# Shaping a minibinder for a lipocalin-like protein

The target is a lipocalin-like domain-containing protein from Puia.

Target sequence: MLVICIAISCSKNNGNGNNNNNADSALIKTNLIVLSAWKYDTSGLDTNNSFTITQGGDTTVVPPCERDDSWTFASNNTGTVNTGTKHCTVGEAQTSSFTWSLSTDTKTLKASFNPVLQSGVTILKLDSTHFWVYRDSTYLGVNYRYIVELKH

Starting binder, the first template: GPLNARQRRIARRIAMKYPGYTAERAERLIDKYNRLVGSPDTAAAMREHLKMSPADQFLAIYFAIMFDN

A model of the two together, with the target as the first chain:
Amino acid sequence: MLVICIAISCSKNNGNGNNNNNADSALIKTNLIVLSAWKYDTSGLDTNNSFTITQGGDTTVVPPCERDDSWTFASNNTGTVNTGTKHCTVGEAQTSSFTWSLSTDTKTLKASFNPVLQSGVTILKLDSTHFWVYRDSTYLGVNYRYIVELKH
Amino acid sequence: GPLNARQRRIARRIAMKYPGYTAERAERLIDKYNRLVGSPDTAAAMREHLKMSPADQFLAIYFAIMFDN
Repeated sequence: MLVICIAISCSKNNGNGNNNNNADSALIKTNLIVLSAWKYDTSGLDTNNSFTITQGGDTTVVPPCERDDSWTFASNNTGTVNTGTKHCTVGEAQTSSFTWSLSTDTKTLKASFNPVLQSGVTILKLDSTHFWVYRDSTYLGVNYRYIVELKH
Repeated sequence: GPLNARQRRIARRIAMKYPGYTAERAERLIDKYNRLVGSPDTAAAMREHLKMSPADQFLAIYFAIMFDN
């Protein structure tokens, strides 16, 4: 019987609630977000409301020069993007800074380093190893969901 | 019409990231996206969207996610 399974189960219940104690939720989520650097895992479209990526994997594959990017969030609402060991262009900065925030109900994340994040995204999954977000948009009368999955 | 600075930056990123796209092709696609979303006739705009290549269709949807306020 593994103690890890019990701990994981308890953490998930505490991390996803929208409750009347928003300050406690903000602290828990902030601690998870700032714990360590996040790396891109995958992204794409959910076209059937399953909250899973159903399309766009091939067209969203990041070139090897961008796969080593990492995002470090700090509790003072700043952060750093590190481009890793490879660069796609000459003169690309090794690091750059960004700002971020959680909404009052802690369900929405904004960050300045990405156009989608600047508009705001909803947290789909946040735990010690997953940081998954999405944003819906209506385009020509049809709703689409774009999902981004970060890991560490 | 002319793209703003943000849209031109996005076009350059597409050209770097997506095989088969030049900055000029990406700019033309953003122009087309702007025309489609600005159309008062949504059904006609959707018919035009569906005539585009699968790659162009995906990127247009991605523009909606990025540019939507």

All structures and mutation effects here come from computational predictions, not measurements.

## Helices 3 and 4 along the target's strands

The first variant combines A60K and I65V in binder helix 4. Computed against the template, it is strongly negative for binding. K60 still touches target Y139, but the shorter V65 keeps only target V116 and R135, losing D136, S137, Y146 and a backbone hydrogen bond to R135. The binder also shifts its pose. Either mutation could be responsible.

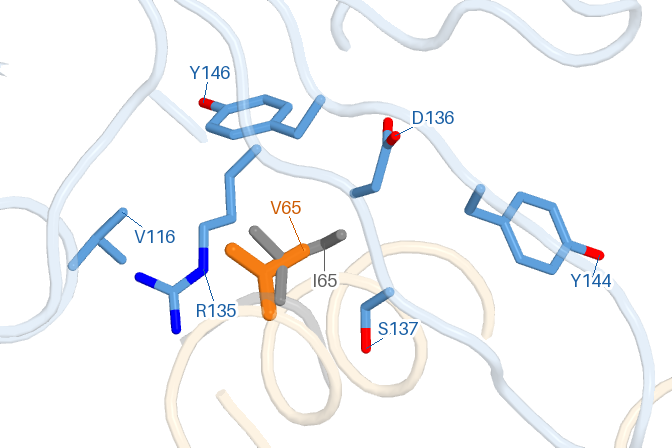
I65V near target V116, R135 and Y146, with the old side chain gray, the new one orange and target residues blue. These views use one predicted model apiece and draw its polar contacts as dashes; the text goes by what most predictions agree on, which may be fewer bonds.

Binding under I65K is predicted to be impaired. Lysine reaches most of the same neighbors, but loses target D136 and the backbone hydrogen bond to R135. A positive charge probably sits poorly between that arginine and the target's nonpolar V116.

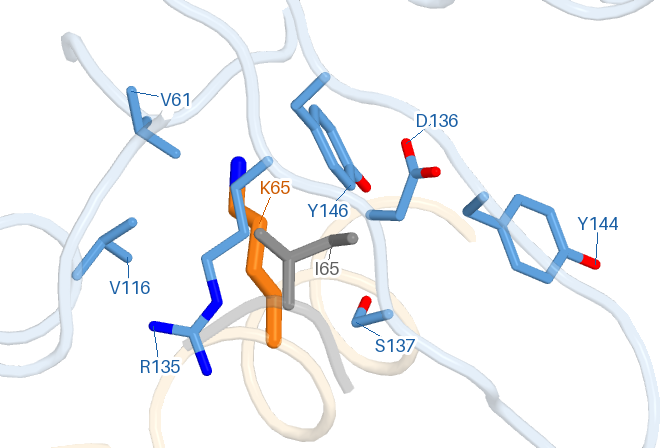
I65K among target V116, R135, D136 and Y146.

Within binder helix 3, H49Y sharply decreases predicted affinity. Both rings lie against target Y139 and L140, but only histidine hydrogen-bonds to Y139. Binder A64 and I65 also lose their backbone hydrogen bonds to the target, suggesting that the larger ring disturbs helix 4 too.

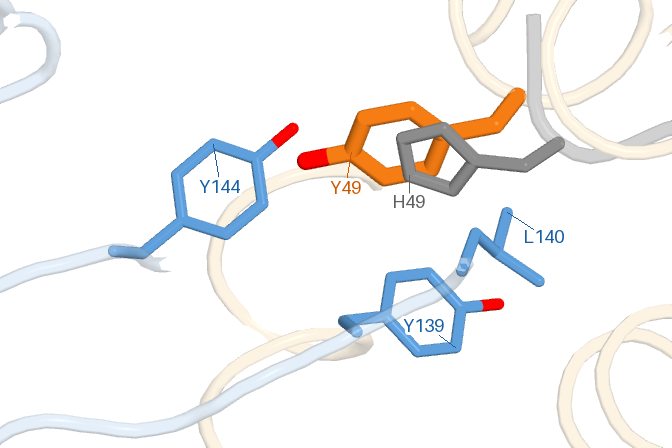
H49Y beside target Y139 and L140.

A64S, in helix 4, is computed to be flat for binding. Serine retains alanine's contact with target Y139 and its backbone hydrogen bond to S137, and adds another bond to S137. That bond may only repay the cost of taking a hydroxyl out of water. The template keeps alanine.

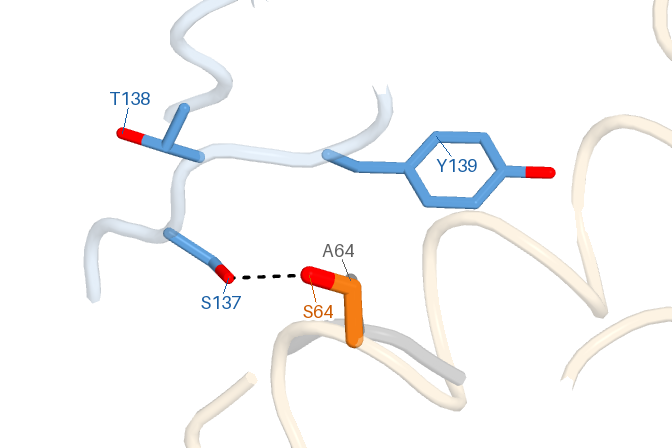
A64S beside target S137 and Y139.

Predicted binding under M46L, in helix 3, is preserved. Leucine covers target L140 and V142 just as methionine does, so either aliphatic side chain seems to suit this nonpolar patch. The mutation is not carried forward.

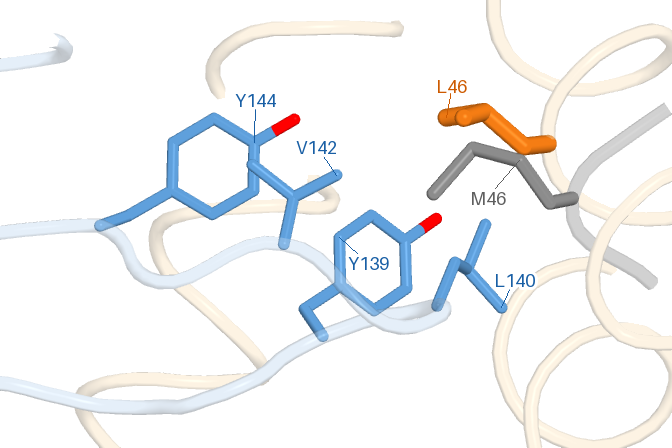
M46L near target L140 and V142.

Within helix 4, Y62F leaves expected affinity about the same. Phenylalanine stays against target Y146 and also reaches target V61, suggesting that the tyrosine hydroxyl contributes little. The template is unchanged.

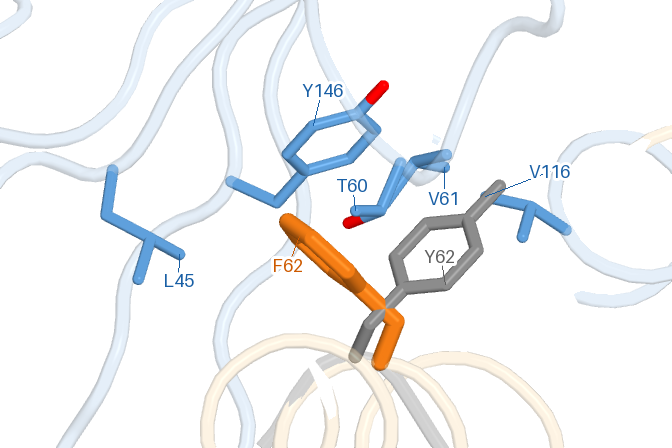
Y62F near target V61 and Y146.

Pairing A64M with D68E, in the loop after helix 4, is computed to be negative for binding. M64 still meets target Y139 but loses the backbone hydrogen bond to S137. Whereas D68 bonds to target R135 and S137, E68 finds no lasting partner. Longer side chains may fit poorly so close to the strand, though neither mutation is tested alone.

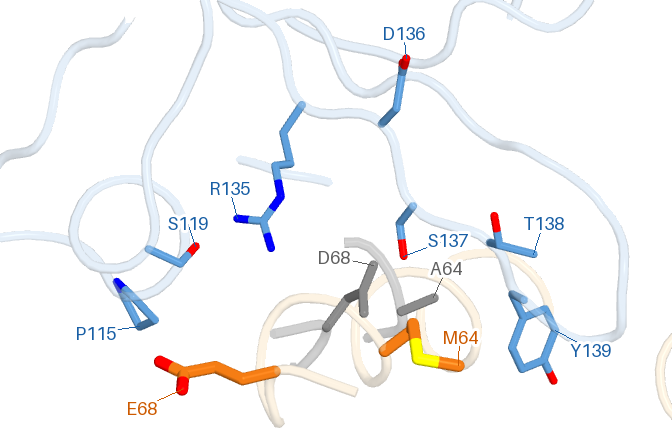
A64M and D68E along target R135, S137 and Y139.

Binding under H49I with I65Y is predicted to be severely impaired. In the template, H49 bonds to target Y139 and I65 nestles among target V116, R135 and Y146. The variant cannot be placed reliably on the target, so there are no new contacts to interpret. Isoleucine cannot supply histidine's hydrogen bond, and tyrosine may crowd its site.

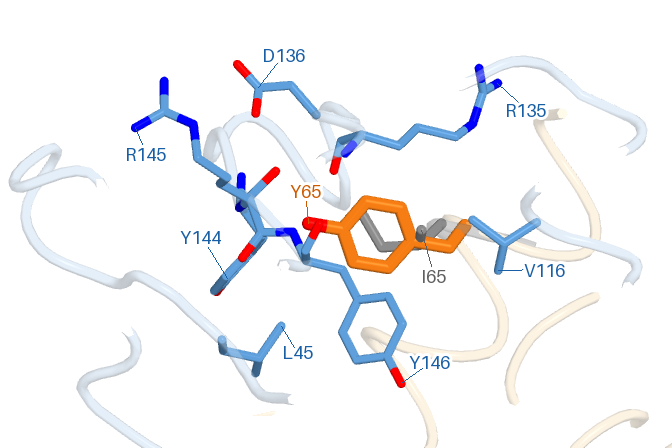
I65Y laid onto the template's pose, near target V116, R135 and Y146.

## Helix 1 and the nonpolar contacts

Together, I14D in helix 1 and M52L in a loop increase the binder's predicted affinity, and this variant becomes the template. Neither position holds a stable contact with the target, before or after. Elsewhere, binder K17, Y18 and L36 gain contacts with target C88, P63 and L140, respectively, while others lapse, including binder D68's backbone hydrogen bond to target R135. The benefit appears indirect, and the contacts do not settle its cause.

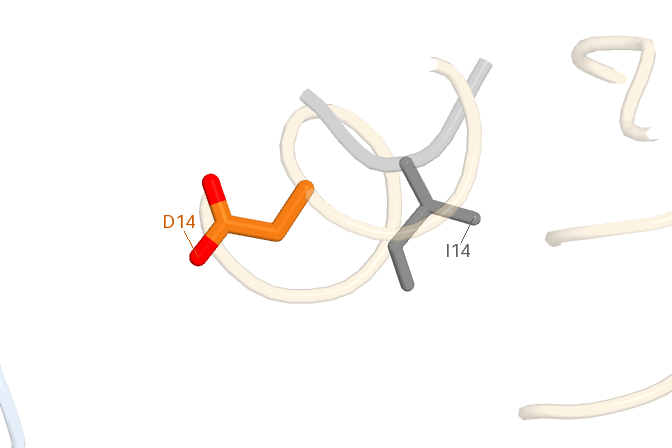
I14D, with the old binder laid onto the new pose and no target residue close enough to draw.

Computed against this new template, I10L in helix 1 is negative for binding. Both isomers only graze target P115, but binder M66 loses its contact with that proline and binder Y62 leaves target Y146. The different branching may alter how helix 4 is seated.

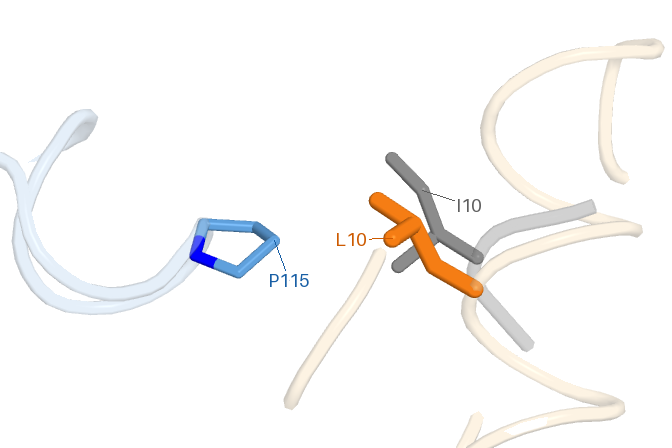
I10L beside target P115.

Modelled binding under M46F with I61L is impaired. In helix 3, F46 retains target L140 and V142; in helix 4, L61 retains target L45, Y139 and Y144. The losses fall elsewhere, including binder I65's backbone hydrogen bond to target R135. Shape seems to matter as well as hydrophobicity, although the two mutations' effects cannot be separated.

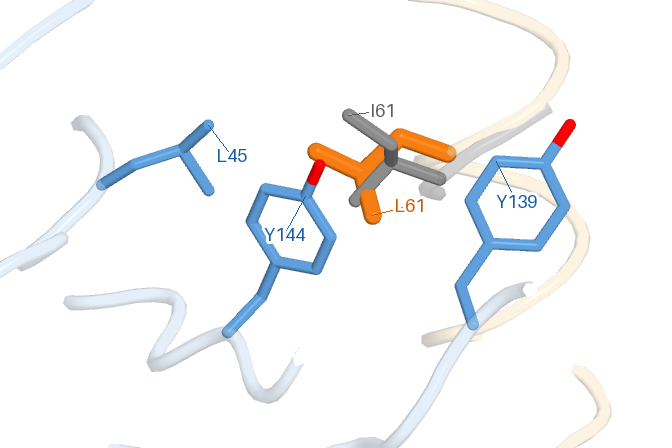
I61L among target L45, Y139 and Y144.

Within helix 1, K17E decreases predicted affinity. Lysine lies across target P63, C65, E66 and C88 and forms a salt bridge with E66. Glutamate touches only target P64 and C65, and binder Y18 loses its hydrogen bond to the backbone of target V61. The likely cause is that attraction to E66 turns into repulsion.

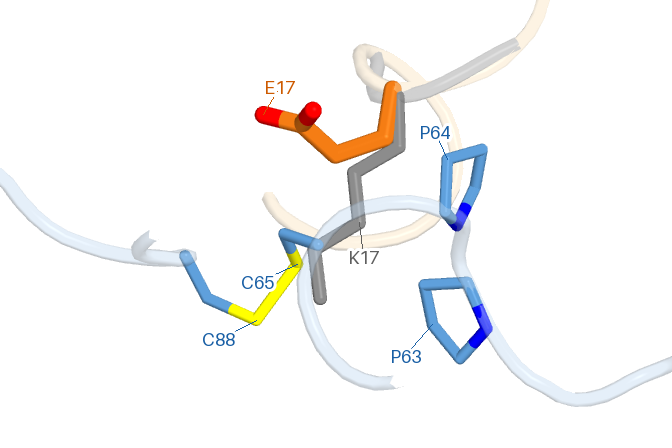
K17E near target P63, P64, C65 and C88, with the old binder laid onto the new pose.

L36I, in helix 2, comes out negative for computed binding. Either residue touches target L140, but binder A45 now loses L140, binder M46 loses target V142, and binder I65 loses its backbone bond to target R135. Isoleucine branches close to the backbone, which may unsettle the surrounding helices.

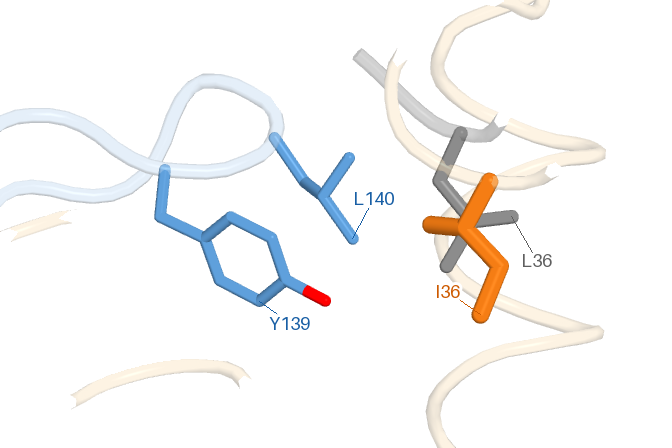
L36I beside target Y139 and L140.

## Around target R135, L140 and Y146

Binding under T42P in helix 3 with D68N in the terminal loop is predicted to improve, and both mutations enter the template. Proline keeps threonine's contact with target L140 and may stiffen the local backbone. Neutral N68 trades aspartate's salt bridge with target R135 for a backbone hydrogen bond to the same residue. Binder F58 gains target Y146, and binder Y62 and I65 gain target V116. Helix 4 seems better seated, but neither mutation can take sole credit.

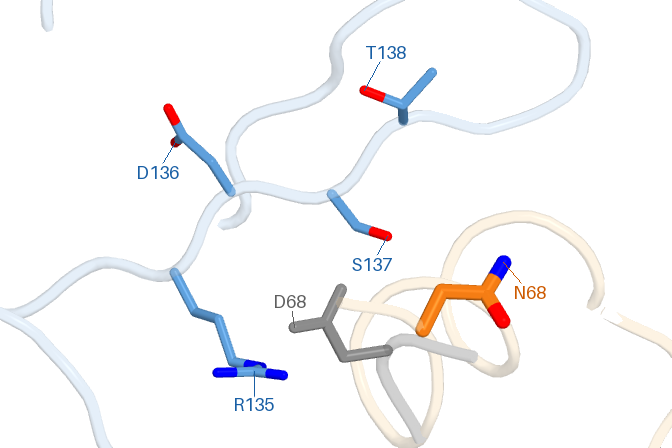
D68N beside target R135, D136 and S137.

Within the binder, F58L in helix 4 with N69Q at the C-terminus lowers expected affinity. Phenylalanine spans target L45, V61 and Y146, whereas leucine reaches only target T59 and V61. Position 69 merely brushes the target in either form. Losing the broad aromatic surface is a plausible cause, though N69Q may contribute.

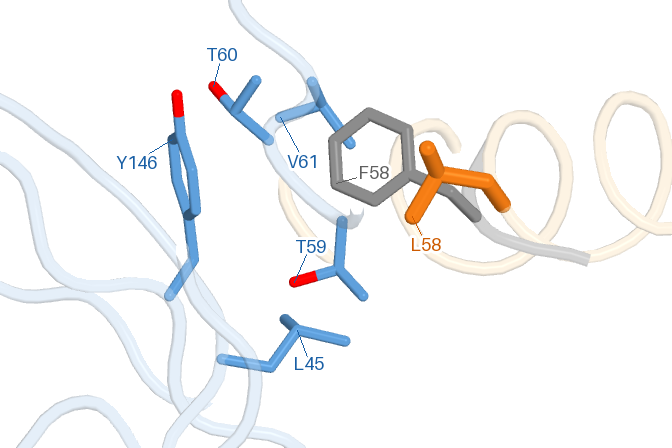
F58L near target L45, T59, V61 and Y146.

Computed against the template, H49F is negative for binding. Phenylalanine rests on target Y139 and L140 but cannot make histidine's hydrogen bond to Y139. Binder P42 and A45 also lose target L140, and binder I61 loses Y139. As with H49Y, a larger ring apparently cannot replace histidine's compact, polar fit.

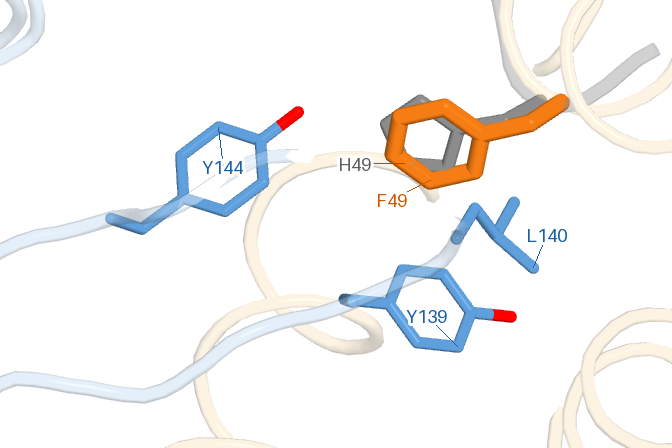
H49F beside target Y139, L140 and Y144.

Predicted binding under Y62K, in helix 4, is improved, and the mutation is kept. Tyrosine rests against target V116 and Y146, which lysine only skims. Meanwhile, binder I10 gains target P115 and binder I65 gains target Y144. Since Y62F had little effect on an earlier template, removing the ring or adding a charge may be what lets other residues settle, but the contacts cannot say which.

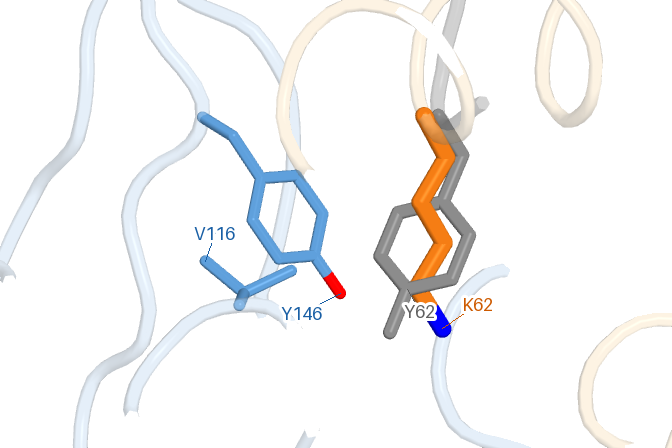
Y62K near target V116 and Y146.

## The interface as a whole

The best design carries I14D, T42P, M52L, Y62K and D68N. Its interface is modelled with confidence, and its predicted binding is far better than that of the starting binder.

Final sequence: GPLNARQRRIARRDAMKYPGYTAERAERLIDKYNRLVGSPDPAAAMREHLKLSPADQFLAIKFAIMFNN

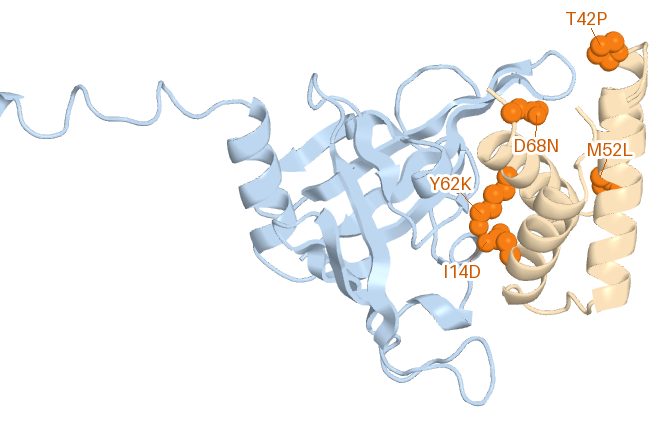
The final complex, with the target pale blue, the binder pale orange and side chains that differ from the start as orange spheres.

The predictions favor a binder that surrounds target Y139 and L140 with largely nonpolar side chains, here Y33, L36, V37, P42, A45 and M46, plus a histidine at 49 to hydrogen-bond with Y139. Leucine serves about as well as methionine at 46. On helix 4, they favor an aromatic F58 and branched I61 and I65 over the target's strands, with a small alanine or serine at 64 beside target S137. At the edges, they favor a positive residue at binder position 17 facing target E66, lysine over tyrosine at 62, and asparagine at 68 when paired with P42.

The changes to avoid, by the same predictions, are larger rings at binder position 49, lysine at 65, glutamate at 17, and swaps between leucine and isoleucine at 10 or 36. Resizing I65, lengthening A64 and D68, shrinking F58, and combining M46F with I61L also look unfavorable, though that evidence comes only from paired mutations.